# Antibody Fv designs against a bacterial DUF2249 domain-containing protein

Target sequence: MPNQELDLRAIPHGQRHGLVFAAFDELKLNESFVLVNDHDPNPLRMQMDFMRHGQLGWEYLERGPEAFRVKISRVAEARGKDGK

Starting Fv, with each chain numbered sequentially: VH: EVQLVESGGGLVQPGGSLRLSCAASGFTLSSKWIHWVRQAPGKGLEWVASILSKFDLTYYADSVKGRFTISADTSKNTAYLQMNSLRAEDTAVYYCARSERIIPSDSYLGYWGQGTLVTVSS VL: DIQMTQSPSSLSASVGDRVTITCRASQSTSSLVAWYQQKPGKAPKLLIYSDSKLQSGVPSRFSGSRSGTDFTLTISSLQPEDFATYYCQQGGSSPSQFLTFGQGTKVEIK

Predicted starting complex, target first:
Amino acid sequence: MPNQELDLRAIPHGQRHGLVFAAFDELKLNESFVLVNDHDPNPLRMQMDFMRHGQLGWEYLERGPEAFRVKISRVAEARGKDGK
Amino acid sequence: EVQLVESGGGLVQPGGSLRLSCAASGFTLSSKWIHWVRQAPGKGLEWVASILSKFDLTYYADSVKGRFTISADTSKNTAYLQMNSLRAEDTAVYYCARSERIIPSDSYLGYWGQGTLVTVSS
Amino acid sequence: DIQMTQSPSSLSASVGDRVTITCRASQSTSSLVAWYQQKPGKAPKLLIYSDSKLQSGVPSRFSGSRSGTDFTLTISSLQPEDFATYYCQQGGSSPSQFLTFGQGTKVEIK
Repeated sequence: MPNQELDLRAIPHGQRHGLVFAAFDELKLNESFVLVNDHDPNPLRMQMDFMRHGQLGWEYLERGPEAFRVKISRVAEARGKDGK
Repeated sequence: EVQLVESGGGLVQPGGSLRLSCAASGFTLSSKWIHWVRQAPGKGLEWVASILSKFDLTYYADSVKGRFTISADTSKNTAYLQMNSLRAEDTAVYYCARSERIIPSDSYLGYWGQGTLVTVSS
Repeated sequence: DIQMTQSPSSLSASVGDRVTITCRASQSTSSLVAWYQQKPGKAPKLLIYSDSKLQSGVPSRFSGSRSGTDFTLTISSLQPEDFATYYCQQGGSSPSQFLTFGQGTKVEIK
């Protein structure tokens, strides 16, 4: 498995969700990265489940309190253009 | 086709300033990590600065923090390196390069410019 | 923070030899490694990315691998055009070390 990470703790809050979508959208089938955040990214998960329906794999590797680590995977190919 | 072309190198005295340009074609510059990497004569490669301008993200090596500023002009599809308070140890060929991935931990440089020489000498 | 130490600094080998260049990270990270070839007067050229993936257009005699904090570039059968300097590079580990290069290995053909 790839051990690549996207660490949001140094990223301004307003930029985090957009950056995660950009990282996710470049994933090939079965490719993944580890998201690192300073708080529970559950709101991001819900947004991604909605905007990338059926494509998202989400596995908590660490649930705080200092850091949250989530393995984010592409489990299905994109279906048409999202949000078009 | 993807191209990066550096310009703006030259001879400058210590304490002086110089601005390098990296003109991109074949892709939208703001959507990719763009880096400056330098190489002193006879030496290895050294990372200098990085920008992902779509998200207003910039990073600098400790050796240049406070002296160099990386920026981009999306209307010109061009990145810049403003170099102030130049020192002899800043003498190098400066390369502009593009990462192929957004995720920083898997950053690799698929496209490089030809380089532009900066000489800092009395 | 993290140092990438390449070895050897230089080597001489004959055409057809198997050549191995090692890069060691000073501590374990989640970052992936790329390898570059640079010939005199030219920009570096990407050979290997994400530890072991071969860049398009690069001969299959080049390969990369990882074992813990040791990263290896192998040339299975050295060719005359492989005379160059090789660099390893680790991806982002911190804001002040977005890219980290090894010091390089010069490969000379006997």

Every structure here was computed rather than measured, so all statements about binding are predictions.

## Heavy-chain loops along the target's helix

Design 1 combined heavy F55N and R101H. In the starting Fv, which served as the reference, heavy F55 lay against target G18, L19 and A22, and heavy R101 formed salt bridges with target E26 and E31. The pair was predicted to weaken binding greatly, and the Fv could not be placed reliably on the target. Asparagine offers little cover for a nonpolar helix face, and histidine is shorter than arginine and mostly uncharged, so either could have been responsible.

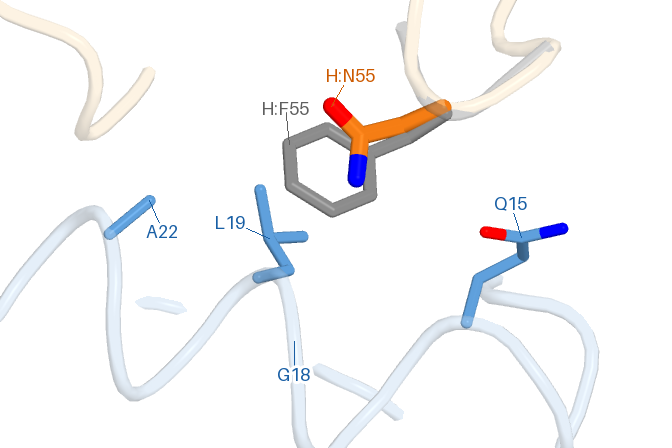
Heavy F55N laid onto the reference pose near target G18, L19 and A22, with the old side chain gray, the new one orange and target residues blue. Throughout, dashed lines are the polar contacts of just the one model drawn; some don't hold up in repeat predictions, and the text doesn't count them.

Design 2 paired heavy R101G with I102M. Heavy I102, next to the salt-bridging arginine, touched target A23 and E26 and made a backbone hydrogen bond to E26. These substitutions were predicted to be severely damaging, leaving no dependable binding geometry. Glycine removed the charge and may have loosened CDR-H3, while methionine may have fitted the helix less snugly than branched isoleucine.

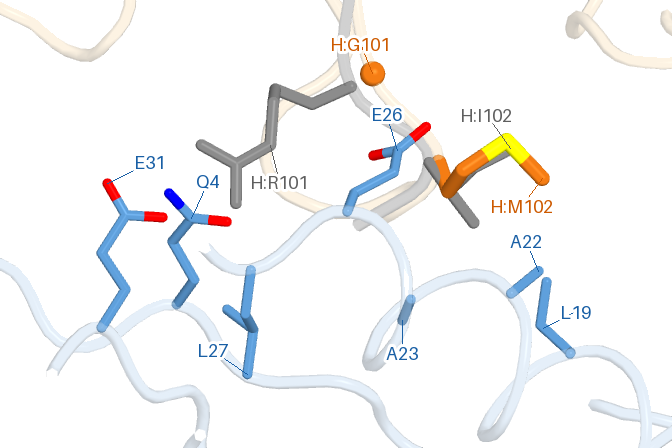
Heavy R101G and I102M with target A23, E26 and E31.

## Contacts around target I11 and E5

Design 3 carried heavy L57W and light S30T. Heavy L57 rested on target I11, and light S30 lay against target E5 and hydrogen-bonded to it. Binding was predicted to weaken sharply, and the arrangement of the complex became uncertain. Tryptophan may have been too bulky for the leucine's place, though threonine's extra methyl group could also have mattered.

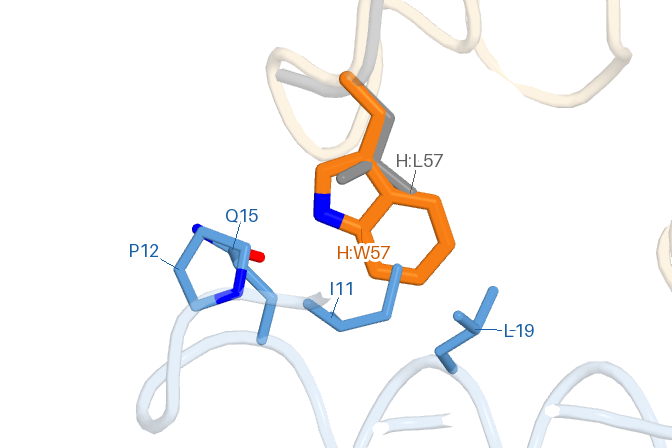
Heavy L57W laid onto the reference pose beside target I11, P12, Q15 and L19.

Design 4 made the substitutions heavy P104T and S105H. The proline only grazed target E5 and L6, while the serine hydrogen-bonded to the backbone of target E5. The prediction was of severe damage, with no trustworthy placement of the Fv. Proline may have held the loop in shape, and histidine may have been too large to approach the target strand as serine did.

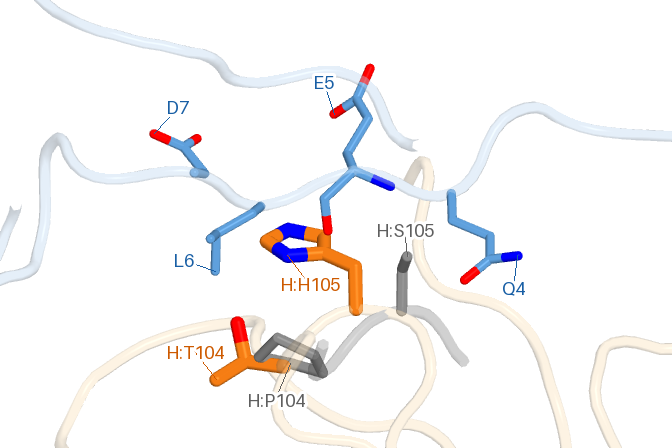
Heavy P104T and S105H beside target Q4, E5, L6 and D7.

In design 5, heavy L57F altered the residue touching target I11, and light T29N altered one with no consistent target contact. Together they were predicted to weaken binding greatly, and no reliable complex emerged. As with tryptophan, a rigid ring may have suited heavy position 57 poorly, although an indirect effect through the shape of CDR-L1 could not be excluded.

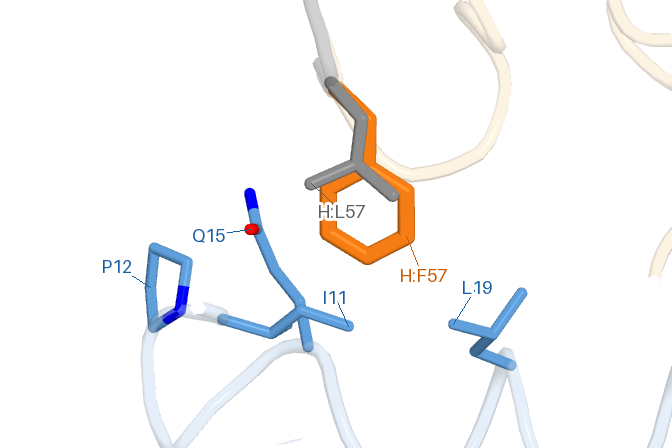
Heavy L57F with target I11, P12, Q15 and L19.

## The target's N-terminal segment and neighboring helix

Design 6 combined heavy D106S with light G92D. Heavy D106 sat against target Q4, and light G92 had no lasting contact with the target. The pair was predicted to strengthen binding and became the new reference. Heavy S106 kept the contact with target Q4 and added a hydrogen bond, while light D92 stayed clear of the target. A small neutral hydroxyl plausibly suited this acidic neighborhood better than a carboxylate, but neither substitution was tested alone.

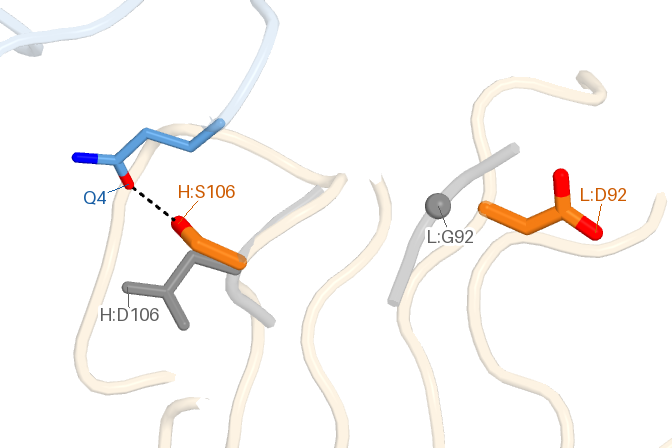
Heavy D106S and light G92D, shown with target Q4.

Design 7 introduced heavy R101T and S105D. In the new reference, heavy R101 formed a salt bridge with target E31 and a hydrogen bond to the backbone of target E26, and heavy S105 bonded to the backbone of target E5. This design was predicted to be damaging. Heavy T101 only brushed target E26, and heavy D105 lay against target Q4 without the backbone bond. Light L32 gained contact with target Q4 as heavy I103 lost it. Removing a positive charge and adding a negative one probably made a poor match for the target's glutamates.

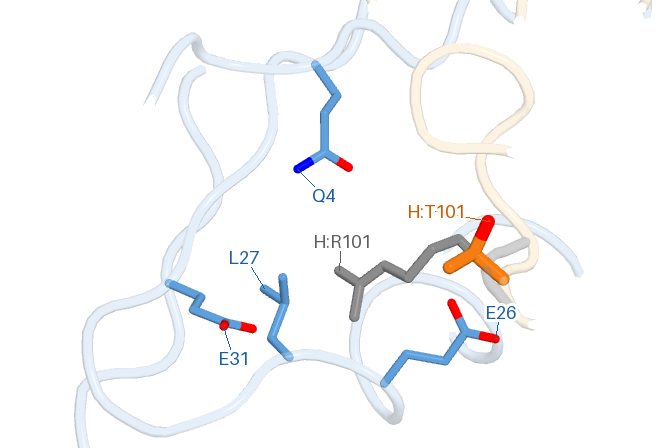
Heavy R101T with target Q4, E26, L27 and E31.

Design 8 carried heavy L52W and light S30D. Heavy L52 made slight contact with target L19, and light S30 skimmed target P2 through E5. A large weakening of binding was predicted. Heavy W52 reached target L19 and A22, but heavy F55 lost both, and heavy I102 lost target A23. Light D30 rested on target P2. The tryptophan may have crowded its neighbors off the helix, and the aspartate may have been repelled by target E5.

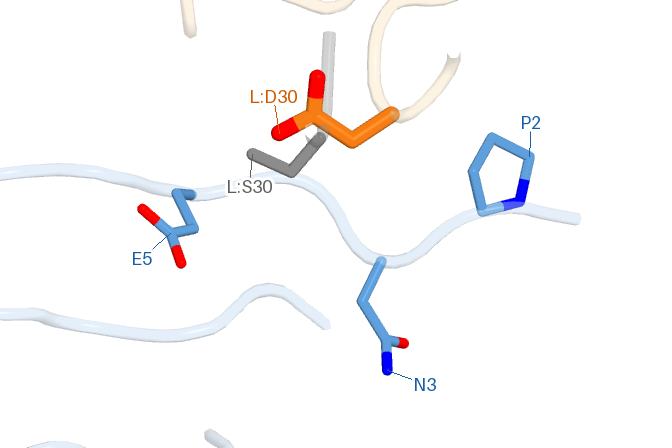
Light S30D near target P2, N3 and E5.

Design 9 tested light L32Y and S96I. The leucine just reached target P2, and the serine had no regular partner on the target. The combination was predicted to be advantageous and was carried forward as the reference. Light Y32 lay against target N3 and Q4, while light I96 made no consistent contact. Heavy L57 gained target P12 and Q15, and heavy R101 gained a hydrogen bond to target Q4. Tyrosine's broad ring may have supported the target's amide side chains and helped seat the whole Fv, though the isoleucine could have contributed.

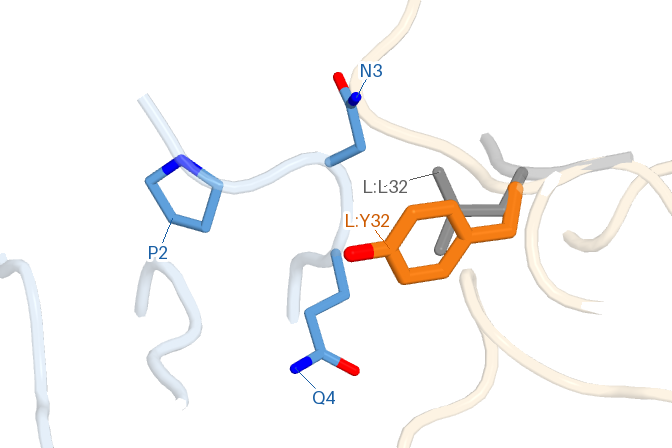
Light L32Y beside target P2, N3 and Q4.

## CDR-H3 and CDR-H2 between strand and helix

Design 10 changed adjacent residues with heavy I103R and P104N. Heavy I103 nestled among target Q4, A23 and F33 and made a backbone hydrogen bond to target E26, while heavy P104 touched target L6. The substitutions were predicted to be highly damaging, and the Fv's position could not be established. A charged side chain in a largely nonpolar site, together with the loss of proline's rigidity, offered a likely explanation.

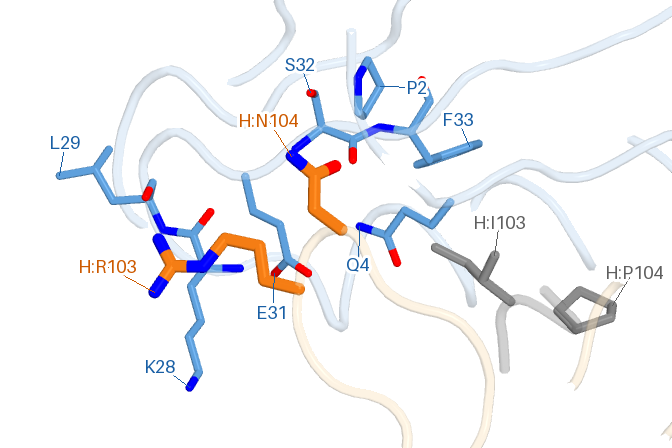
Heavy I103R and P104N laid onto the reference pose near target Q4, E31 and F33.

Design 11 put heavy I103F into that same site, along with heavy L57H, which replaced the leucine resting on target P12 and Q15. Predicted binding weakened greatly. Heavy F103 touched target Q4, A23, L27 and F33 but lacked the backbone bond to E26, and heavy H57 touched target I11 instead. Heavy I102 gained target L19 and light Y32 gained target P2, yet heavy P104, S105 and S106 lost close contact with target L6, E5 and Q4, respectively. The larger phenylalanine may have levered CDR-H3 off the strand, though the histidine was also suspect, since other rings at heavy 57 had accompanied large predicted losses.

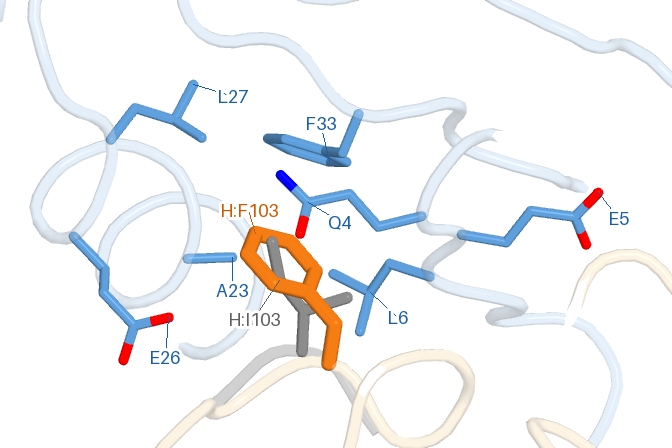
Heavy I103F with target Q4, A23, E26, L27 and F33.

Design 12 combined heavy L52H and light S31A. Heavy L52 lightly touched target L19, and light S31 shared a backbone-to-backbone hydrogen bond with target N3. The pair was predicted to weaken binding. Neither new residue held a target contact. Heavy I102 gained target L19, but heavy R101 and I103 loosened their hold on target E26, and heavy P104 left target L6. Polar histidine may have been a poor neighbor for target L19. Alanine retains the same backbone groups, so the lost bond to target N3 suggested a shift in position.

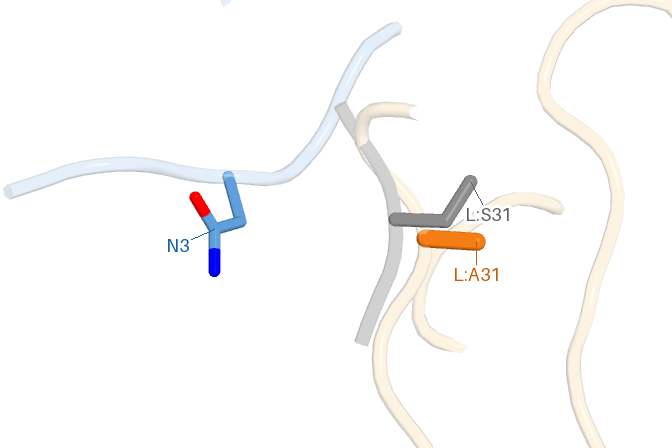
Light S31A beside target N3.

## Polar contacts around target Q4

Design 13 made heavy Y59Q and S106V. The tyrosine grazed target A10 and I11, and the serine touched and hydrogen-bonded to target Q4. These changes were predicted to be damaging. Heavy V106 kept the contact but had no hydroxyl for the bond, and heavy Q59 fell out of contact. Light Y32 and R66 gained target P2, while heavy L57 lost target P12 and Q15 and heavy F55 lost a backbone bond to target Q15. Both the missing hydroxyl and a less settled CDR-H2 may have contributed.

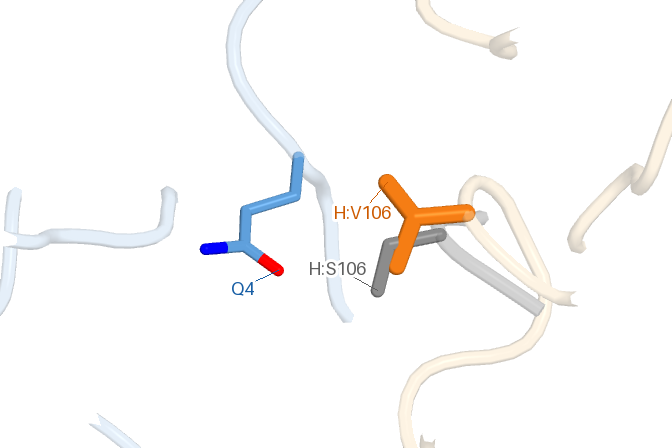
Heavy S106V beside target Q4.

Design 14 carried heavy R101S and S105G. The arginine hydrogen-bonded to target Q4 and formed salt bridges with target E26 and E31, and the serine lay against target E5, bonding to its backbone. Binding was predicted to weaken. Heavy S101 managed only a hydrogen bond to target E26, and heavy G105 lost contact. Light Y32 gained target P2, but the backbone bonds of heavy F55 and I103 disappeared, as did the contact between heavy P104 and target L6. The shortened side chains probably could not sustain the polar network.

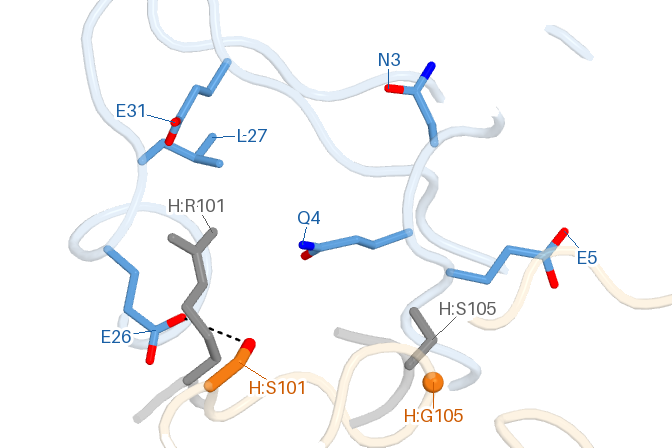
Heavy R101S and S105G with target Q4, E5, E26 and E31.

## The helix face and adjacent strand

Design 15 introduced heavy I102W and I103H. Heavy I102 covered target A22, A23 and E26, heavy I103 touched target Q4, A23 and F33, and both made backbone bonds to target E26. The substitutions were predicted to be severely damaging and gave no credible docking arrangement. The rings may have been too bulky to let the loop's backbone approach the helix, and histidine also brought polarity next to target F33.

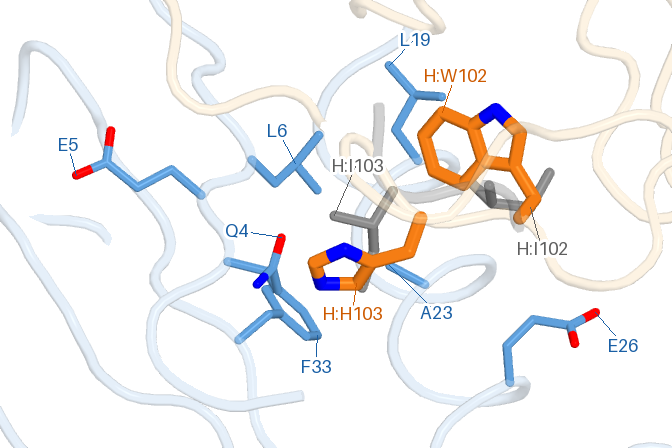
Heavy I102W and I103H near target Q4, A23, E26 and F33.

Design 16 paired heavy S105T with light S30P. Heavy S105 touched target E5 and bonded to its backbone, and light S30 lay against target N3 and E5. The pair was predicted to be tolerated, with binding essentially unchanged, and the reference was retained. Both new residues preserved those interactions, although heavy F55 lost its backbone bond to target Q15 and heavy S106 sat less closely against target Q4. Threonine presumably served because it kept a hydroxyl, which light position 30 apparently did not need.

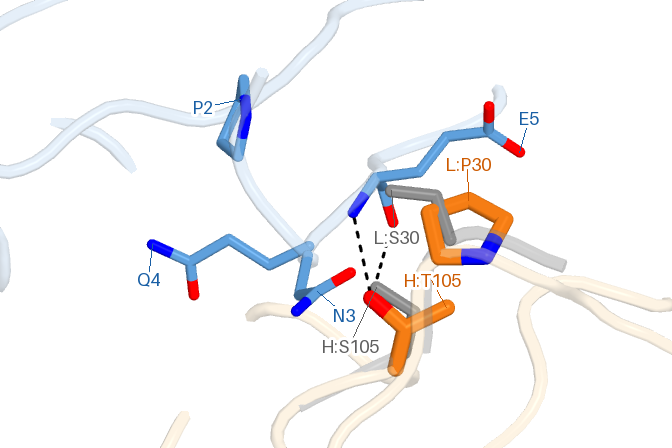
Heavy S105T and light S30P with target P2, N3, Q4 and E5.

Design 17 combined heavy S31E and L52F. Heavy S31 had no consistent target contact, and heavy L52 was only just within reach of target L19. This pair was predicted to strengthen binding and became the reference. Heavy F52 sat firmly against target L19, while heavy E31 remained out of contact. Phenylalanine plausibly filled the gap without tryptophan's bulk or histidine's polarity, though the contacts did not reveal whether the glutamate also helped.

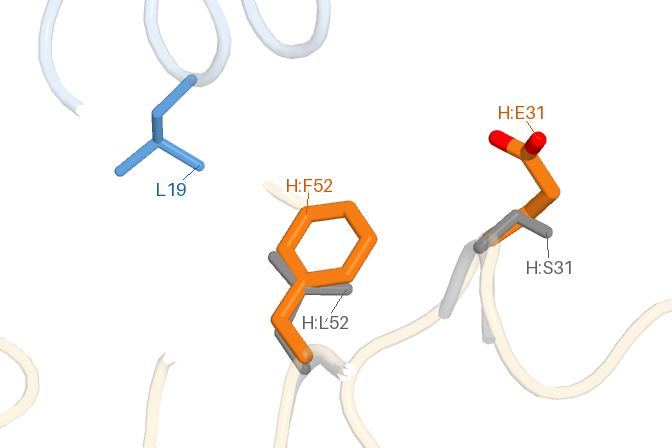
Heavy L52F and S31E, shown with target L19.

## The whole interface

Design 17 was the best overall, with a confidently modelled interface and far stronger predicted binding than the starting Fv. It carried heavy S31E, L52F and D106S and light L32Y, G92D and S96I.

Final sequence: VH: EVQLVESGGGLVQPGGSLRLSCAASGFTLSEKWIHWVRQAPGKGLEWVASIFSKFDLTYYADSVKGRFTISADTSKNTAYLQMNSLRAEDTAVYYCARSERIIPSSSYLGYWGQGTLVTVSS VL: DIQMTQSPSSLSASVGDRVTITCRASQSTSSYVAWYQQKPGKAPKLLIYSDSKLQSGVPSRFSGSRSGTDFTLTISSLQPEDFATYYCQQGDSSPIQFLTFGQGTKVEIK

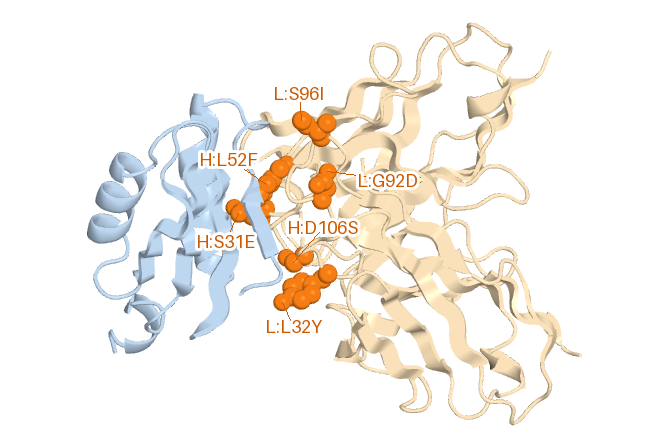
The final complex, with the target pale blue, the Fv pale orange and side chains that differ from the start as orange spheres.

Substitutions were always made in pairs, so preferences at single positions remained inferences. On the target's helix, the predictions favored nonpolar side chains of the right size: heavy F52 against target L19, heavy F55 over target G18, L19 and A22, and heavy L57 beside target P12, Q15 and L19. They favored branched isoleucines at heavy 102, against target A22 and A23, and heavy 103, reaching target F33, with both keeping their backbone bonds to target E26. Heavy R101 supplied the long, positive side chain that paired with target E26 and E31.

Along the target's N-terminal segment, the predictions favored proline at heavy 104 against target L6, serine or threonine at heavy 105 for the backbone of target E5, serine at heavy 106 for target Q4, and tyrosine at light 32 against target N3 and Q4. In the final model, light S93 also bonded to target E5 and D7, heavy Y59 bonded to the backbone of target A10, and light P95 and I96 touched target I11 and A10, respectively.

The predictions argued against replacing heavy R101, placing rings at heavy 57, 102 or 103, using tryptophan or histidine at heavy 52, and putting aspartate near target Q4 and E5. They favored added bulk where a small side chain only just reached the target, provided it left the neighboring contacts in place.